# Tuning a minibinder against a PRC-barrel protein

The target is a PRC-barrel domain-containing protein from an unclassified Candidatus Epulonipiscium, and the sequence used may be just one domain of it. All structures and binding effects here are model predictions, not experimental findings.

Target sequence: MRMGSMHRKEVINILNGVKLGYICDAEVESSTGHVTALVVPGPAKVMGIFGREYEWVIPWENIRQIGKDTILVEVPDNEQPRR

Starting design: PNMETFFVNLMRNLRELAENPDYLELAIFILELFLNALDEAEAAAAAAAAAADEIPSGPVRFRDLRRQRGKRRFREYRREVRRLLRDLERRLAQ

Modelled complex:
Amino acid sequence: MRMGSMHRKEVINILNGVKLGYICDAEVESSTGHVTALVVPGPAKVMGIFGREYEWVIPWENIRQIGKDTILVEVPDNEQPRR
Amino acid sequence: PNMETFFVNLMRNLRELAENPDYLELAIFILELFLNALDEAEAAAAAAAAAADEIPSGPVRFRDLRRQRGKRRFREYRREVRRLLRDLERRLAQ
């Protein structure tokens, strides 16, 4: 294991081949302690109207495969990153 | 739910996740995110008075933990997270 140098897995949307970036946070359901989503920062240069950082919130059920260097997810084309 | 219940449930669920080798690295990474959030929350609470440890209902982001009051147990939680991380990292290296 690479304790001092964390190998980050790149998140890739398999529906369109877009690289979403790297996981920066997780969502956890407070009552159960289950991880329900992974959070990936939105594009730095394509931010929302108010200049606040947008984030991809990827529900756990949309994770398709976890590889050595990648995490493959499904984000439908009608989804947008959230503030 | 109170912070202790949240912590216990989260740690249990991450241990169970790590039992699947396909998820071991992800479990380690999520634990590292959690540990970093606990470190940041402890640093931010330097002057905070002791209060009840309550977690809002619904989805919680680790980055939001620094807004929690009643952080007297965070040092203990960090130690437990670090122990689990070392154990999982050893299993990953095997």

The binder is a mostly helical chain of 94 residues. Phe6 and Leu10 in its first helix rest against target Val28, while Asn13 hydrogen-bonds to the target's Thr32–His34 loop. Leu17 joins Tyr23, Leu26 and Ile30 of the second helix around target Trp60. Further along that helix, Glu25 pairs with target Lys9, and Phe29 lies against target Met6 and Ile23.

Binder residues 56–63 run alongside the target's Asp25–Ser30 stretch, making backbone hydrogen bonds, with Arg61 and Arg63 reaching nearby acidic side chains. Each mutant is built on the running best and compared with it.

## 1. Gly58→Lys and Val60→Pro

This mutant ranks worse and is dropped. Gly58, in the loop before the binder's short strand, hydrogen-bonds through its backbone to target Ser30, whereas Lys58 makes no lasting contact. Pro60, in the strand, keeps a backbone bond to target Val28 and touches Ser30. Losing glycine's flexibility could explain the result, but proline also restricts the backbone, and the edits cannot be separated.

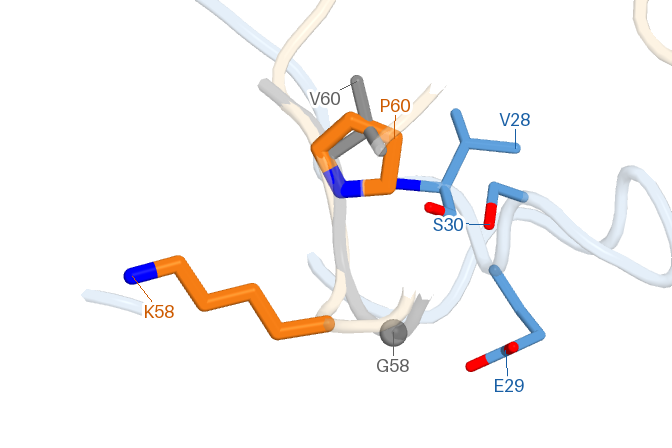
Gly58→Lys and Val60→Pro beside target Val28, Glu29 and Ser30, with old side chains in gray, new ones in orange and target residues in blue. Throughout, dashed lines are the polar contacts of just the one model drawn; the text counts only contacts that most of the models share.

## 2. Met3→Leu and Val60→Met

The predicted effect is negative, so the starting design stays. Position 3, in the first helix, has no stable target contact either way, and Met60 preserves the backbone bond to target Val28. Binder Arg82 now approaches target Arg2, a possible repulsion. Valine's preference for strands may also matter, though neither substitution at position 60 is tested alone.

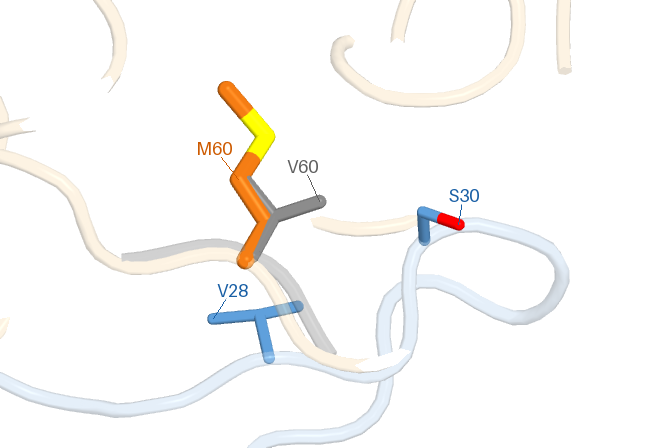
Val60→Met with target Val28 and Ser30.

## 3. Glu89→Val and Leu92→Met

The ranking is essentially unchanged, and neither edit is kept. Both sit in the fourth helix. Glu89 only grazes target Met3, and valine gives that up, while Met92 reaches target Met6, which leucine does not. These peripheral contacts appear to count for little.

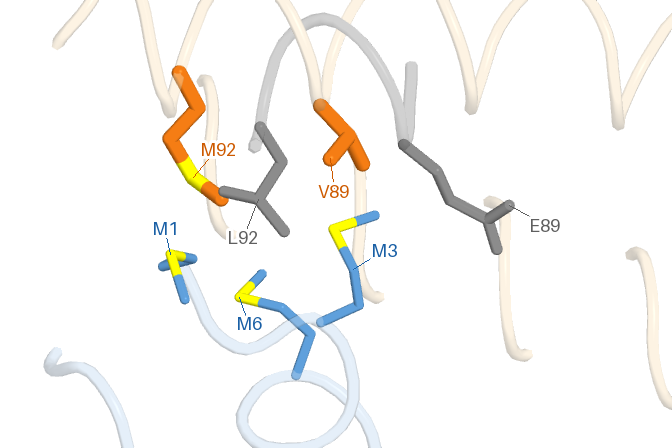
Glu89→Val and Leu92→Met near target Met1, Met3 and Met6.

## 4. Glu32→Ile and Leu92→Trp

Predicted affinity holds level, and the pair is set aside. In the second helix, Glu32 rests against target Met6, whereas isoleucine only brushes Met3 and Met6. Trp92 gains a contact with target Met6, so the pair may simply trade one modest contact for another.

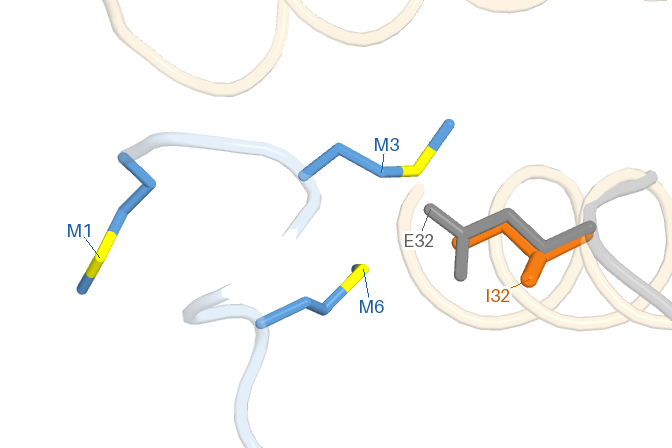
Glu32→Ile near target Met1, Met3 and Met6.

## 5. Leu17→Tyr and Ile30→Val

This pair performs about as well as the running best in silico and is not adopted. Tyr17 keeps leucine's contact with target Trp60, leans on Val35, and hydrogen-bonds to His34 and the Val35 backbone. The shorter Val30 still reaches target Trp60 but loses Val35, and binder Asn13 loses its bond to target His34. The tyrosine seems largely to take over its neighbors' work.

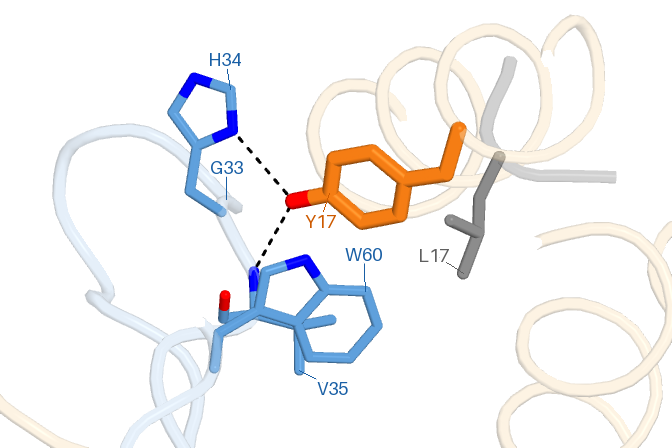
Leu17→Tyr with target Gly33, His34, Val35 and Trp60.

## 6. Leu92→Lys

The predicted effect is neutral, so leucine stays. Neither side chain engages the target steadily, although binder Glu25 and Phe29 lose some packing against target Lys9 and Met6. With methionine, tryptophan and lysine all accommodated, position 92 looks permissive.

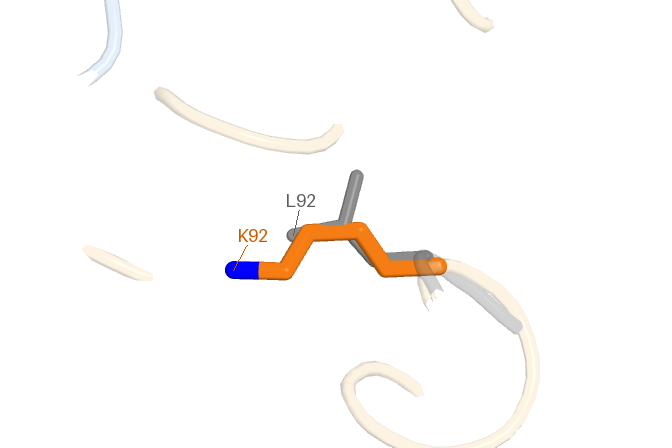
Leu92→Lys, with the old binder laid onto the new pose and no target residue close enough to draw.

## 7. Glu89→Asp

The mutant ranks alongside the running best, which stands. Aspartate keeps the charge but is one methylene shorter, and the faint contact with target Met3 disappears. As with valine here, that loss seems to cost nothing.

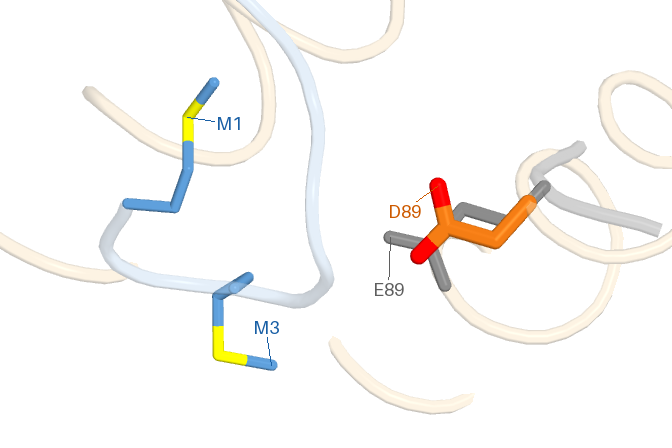
Glu89→Asp near target Met1 and Met3.

## 8. Leu14→Pro

Predicted affinity falls, and the edit is discarded. Leu14 makes only glancing contact with target Val35, and proline makes no steady contact at all. More telling is that neighboring Asn13 loses its hydrogen bonds to target Thr32, Gly33 and His34. Proline lacks the amide hydrogen a helix needs, so it probably distorts the first helix just where it meets this loop.

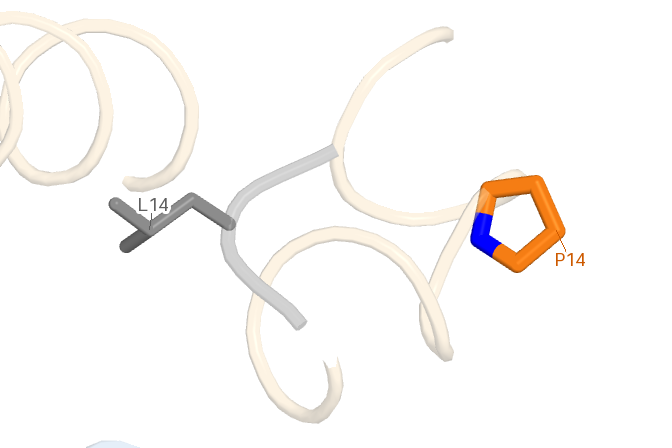
Leu14→Pro, with the old binder laid onto the new pose and no target residue near enough to show.

## 9. Phe62→Tyr

This mutant ranks far worse and is not kept. Phe62, just past the binder's strand, lies against target Val28 and bonds through its backbone to Asp25. Tyrosine retains both contacts and also touches Ala26, but binder Arg63 loses its backbone bond to target Asp25, and Leu33 parts from target Cys24.

Those changes alone hardly explain so large a drop. A plausible inference is that this nonpolar site has neither room nor a hydrogen-bond partner for the added hydroxyl.

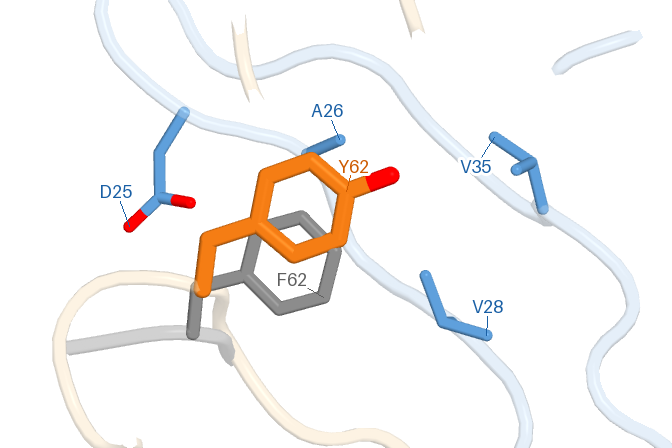
Phe62→Tyr among target Asp25, Ala26, Val28 and Val35.

## 10. Asn13→Arg

Predicted affinity hardly moves, and asparagine stays. From the first helix, arginine still bonds to the target's Thr32 backbone and lies against Gly33 and His34, but gives up asparagine's hydrogen bonds to those two residues. Those bonds therefore seem dispensable, which suggests that proline at position 14 does more than remove them.

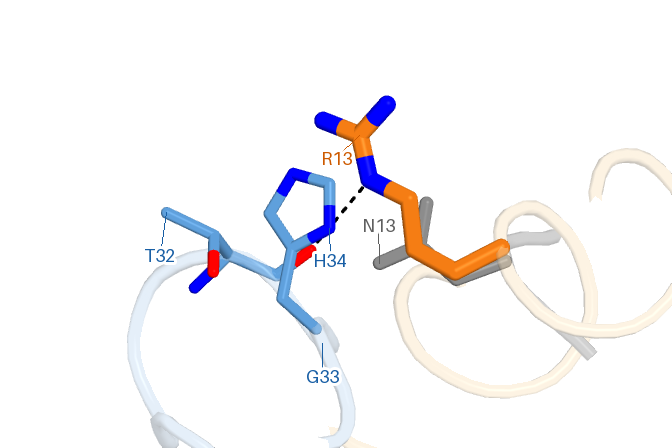
Asn13→Arg at target Thr32, Gly33 and His34.

## 11. Asn9→His and Asp22→Arg

The ranking stays about the same, and both edits are left behind. His9 rests on target Thr32 just as asparagine does. In the second helix, Asp22 skims target Ile66, while arginine hydrogen-bonds to the backbone of target Arg64. The new bond brings no evident net gain, perhaps because it must compete with water.

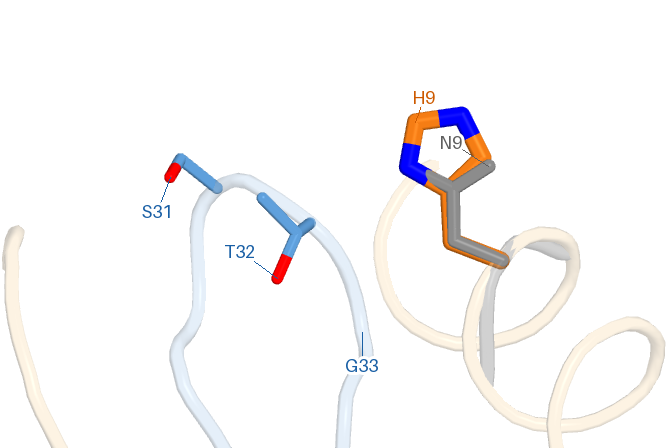
Asn9→His beside target Ser31, Thr32 and Gly33.

## 12. Phe29→Tyr

The mutant outperforms the running best in silico and replaces it. Phe29, in the second helix, contacts target Met6 and Ile23. Tyrosine keeps Ile23 and hydrogen-bonds to its backbone, while exchanging Met6 for Ser5, His7 and Arg8. Around it, binder Ile28 meets target His7, Glu32 bonds to target Ser5, and Glu89 bonds to target His7.

The hydroxyl probably anchors the ring and helps the target's N-terminal segment settle against the binder. The same substitution is costly at position 62, where it gains no hydrogen bond to the target.

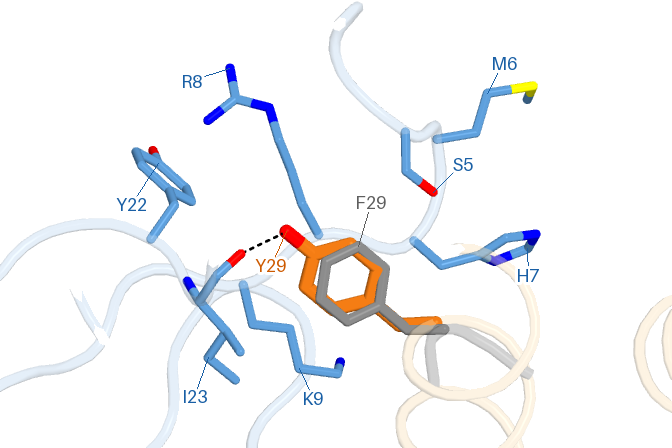
Phe29→Tyr with target Ser5 through Lys9, Tyr22 and Ile23.

## 13. Pro59→Glu and Phe62→Met

Against the Tyr29 design, the predicted effect is neutral, so neither edit carries forward. Glu59 keeps proline's contact with target Glu27 but sits near the like charge of Glu29. Met62 maintains the contact with target Val28 and the backbone bond to Asp25, and pairs with the Ala26 backbone. A flexible nonpolar chain apparently fits where tyrosine does not, although the accompanying edit could mask a small effect.

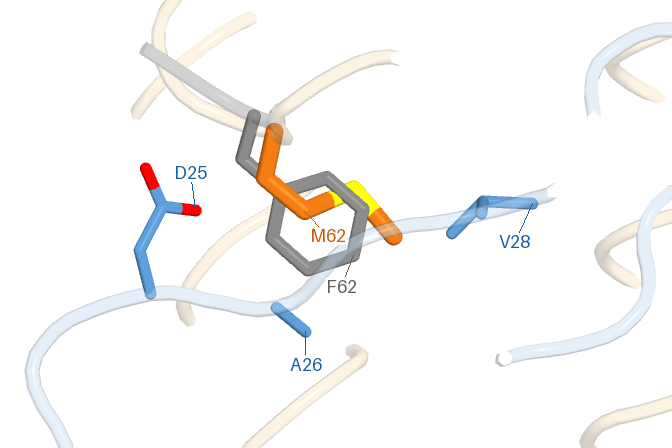
Phe62→Met with target Asp25, Ala26 and Val28.

## 14. Arg61→Met

This mutant ranks about level with the running best and is set aside. From the binder's strand, Arg61 lies across target Asp25, Glu27 and Val39 and forms salt bridges with Glu27 and Glu55. Methionine still touches Glu27 and Val39 but cannot pair with charges. The salt bridges may contribute little once the cost of shedding water is paid.

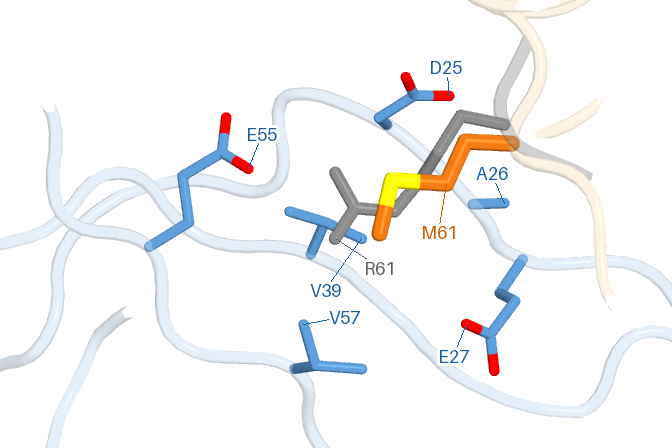
Arg61→Met with target Asp25, Glu27, Val39 and Glu55.

## 15. Ala45→Gly and Asp87→Arg

Predicted affinity rises, and this mutant becomes the running best. Neither position 45, in a loop, nor position 87, in the fourth helix, has a stable target contact before or after. Elsewhere, binder Asn13 gains packing against target Gly33, and Glu25 against target His7. The contacts do not really explain the gain. An effect on the binder's own fold is possible, and neither edit can be credited alone.

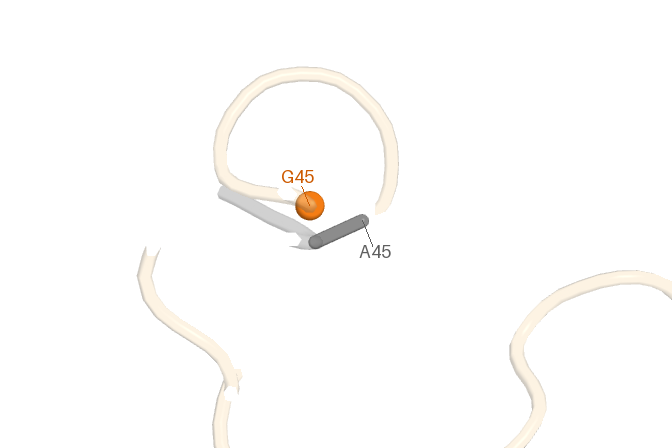
Ala45→Gly, with no target residue close enough to draw.

## 16. Glu40→Asp and Arg61→Glu

Predicted affinity is about unchanged, so the running best stands. Position 40, in the second helix, stays clear of the target with either residue. Glu61 trades arginine's salt bridges for like-charge approaches to target Asp25, Glu27 and Glu55, but finds a partner in the target's Arg82. That pairing may offset the repulsion, and together with the methionine result it suggests position 61 need not be positive.

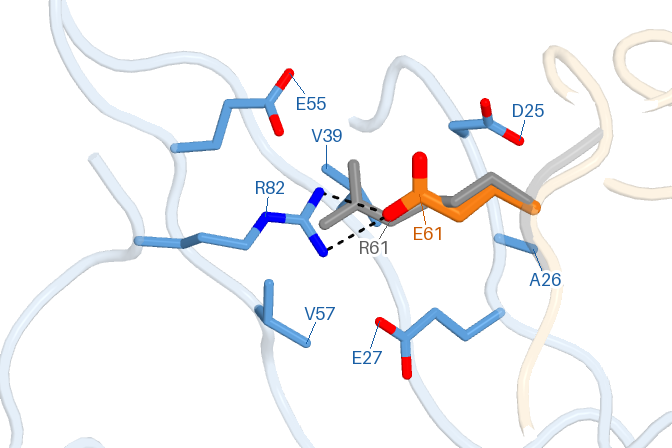
Arg61→Glu with target Asp25, Glu27, Val39, Glu55 and Arg82.

## The resulting design

The overall best is mutant 15, carrying Phe29→Tyr, Ala45→Gly and Asp87→Arg. It ranks far better than the start, and its interface is predicted with confidence.

Final sequence: PNMETFFVNLMRNLRELAENPDYLELAIYILELFLNALDEAEAAGAAAAAAADEIPSGPVRFRDLRRQRGKRRFREYRREVRRLLRRLERRLAQ

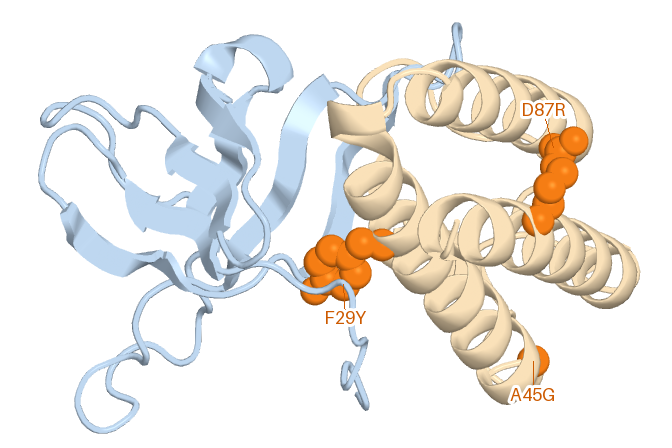
The whole final complex, with the target in pale blue, the binder in pale orange and the side chains that differ from the start as orange spheres.

## What this target wants from a binder

The predictions favor backbone pairing between binder residues 56–63 and target Asp25–Ser30, with Gly58 and Val60 best left in place. The modelled interface also rests on nonpolar side chains at binder positions 6, 10 and 62 against target Val28, and on Leu17, Tyr23, Leu26 and Ile30 around target Trp60, though most of these were not tested individually.

The clearest preferences are for tyrosine at binder position 29, where it can bond to the target's Ile23 backbone, and for phenylalanine or methionine at 62. Position 13 accepts asparagine or arginine against the target's Thr32–His34 loop, and positions 61 and 92 tolerate varied chemistry. Gly45 and Arg87 are favored as a pair, for unclear reasons.

The predictions argue against tyrosine at 62, proline within the first helix at 14, and counting on extra peripheral contacts to improve binding.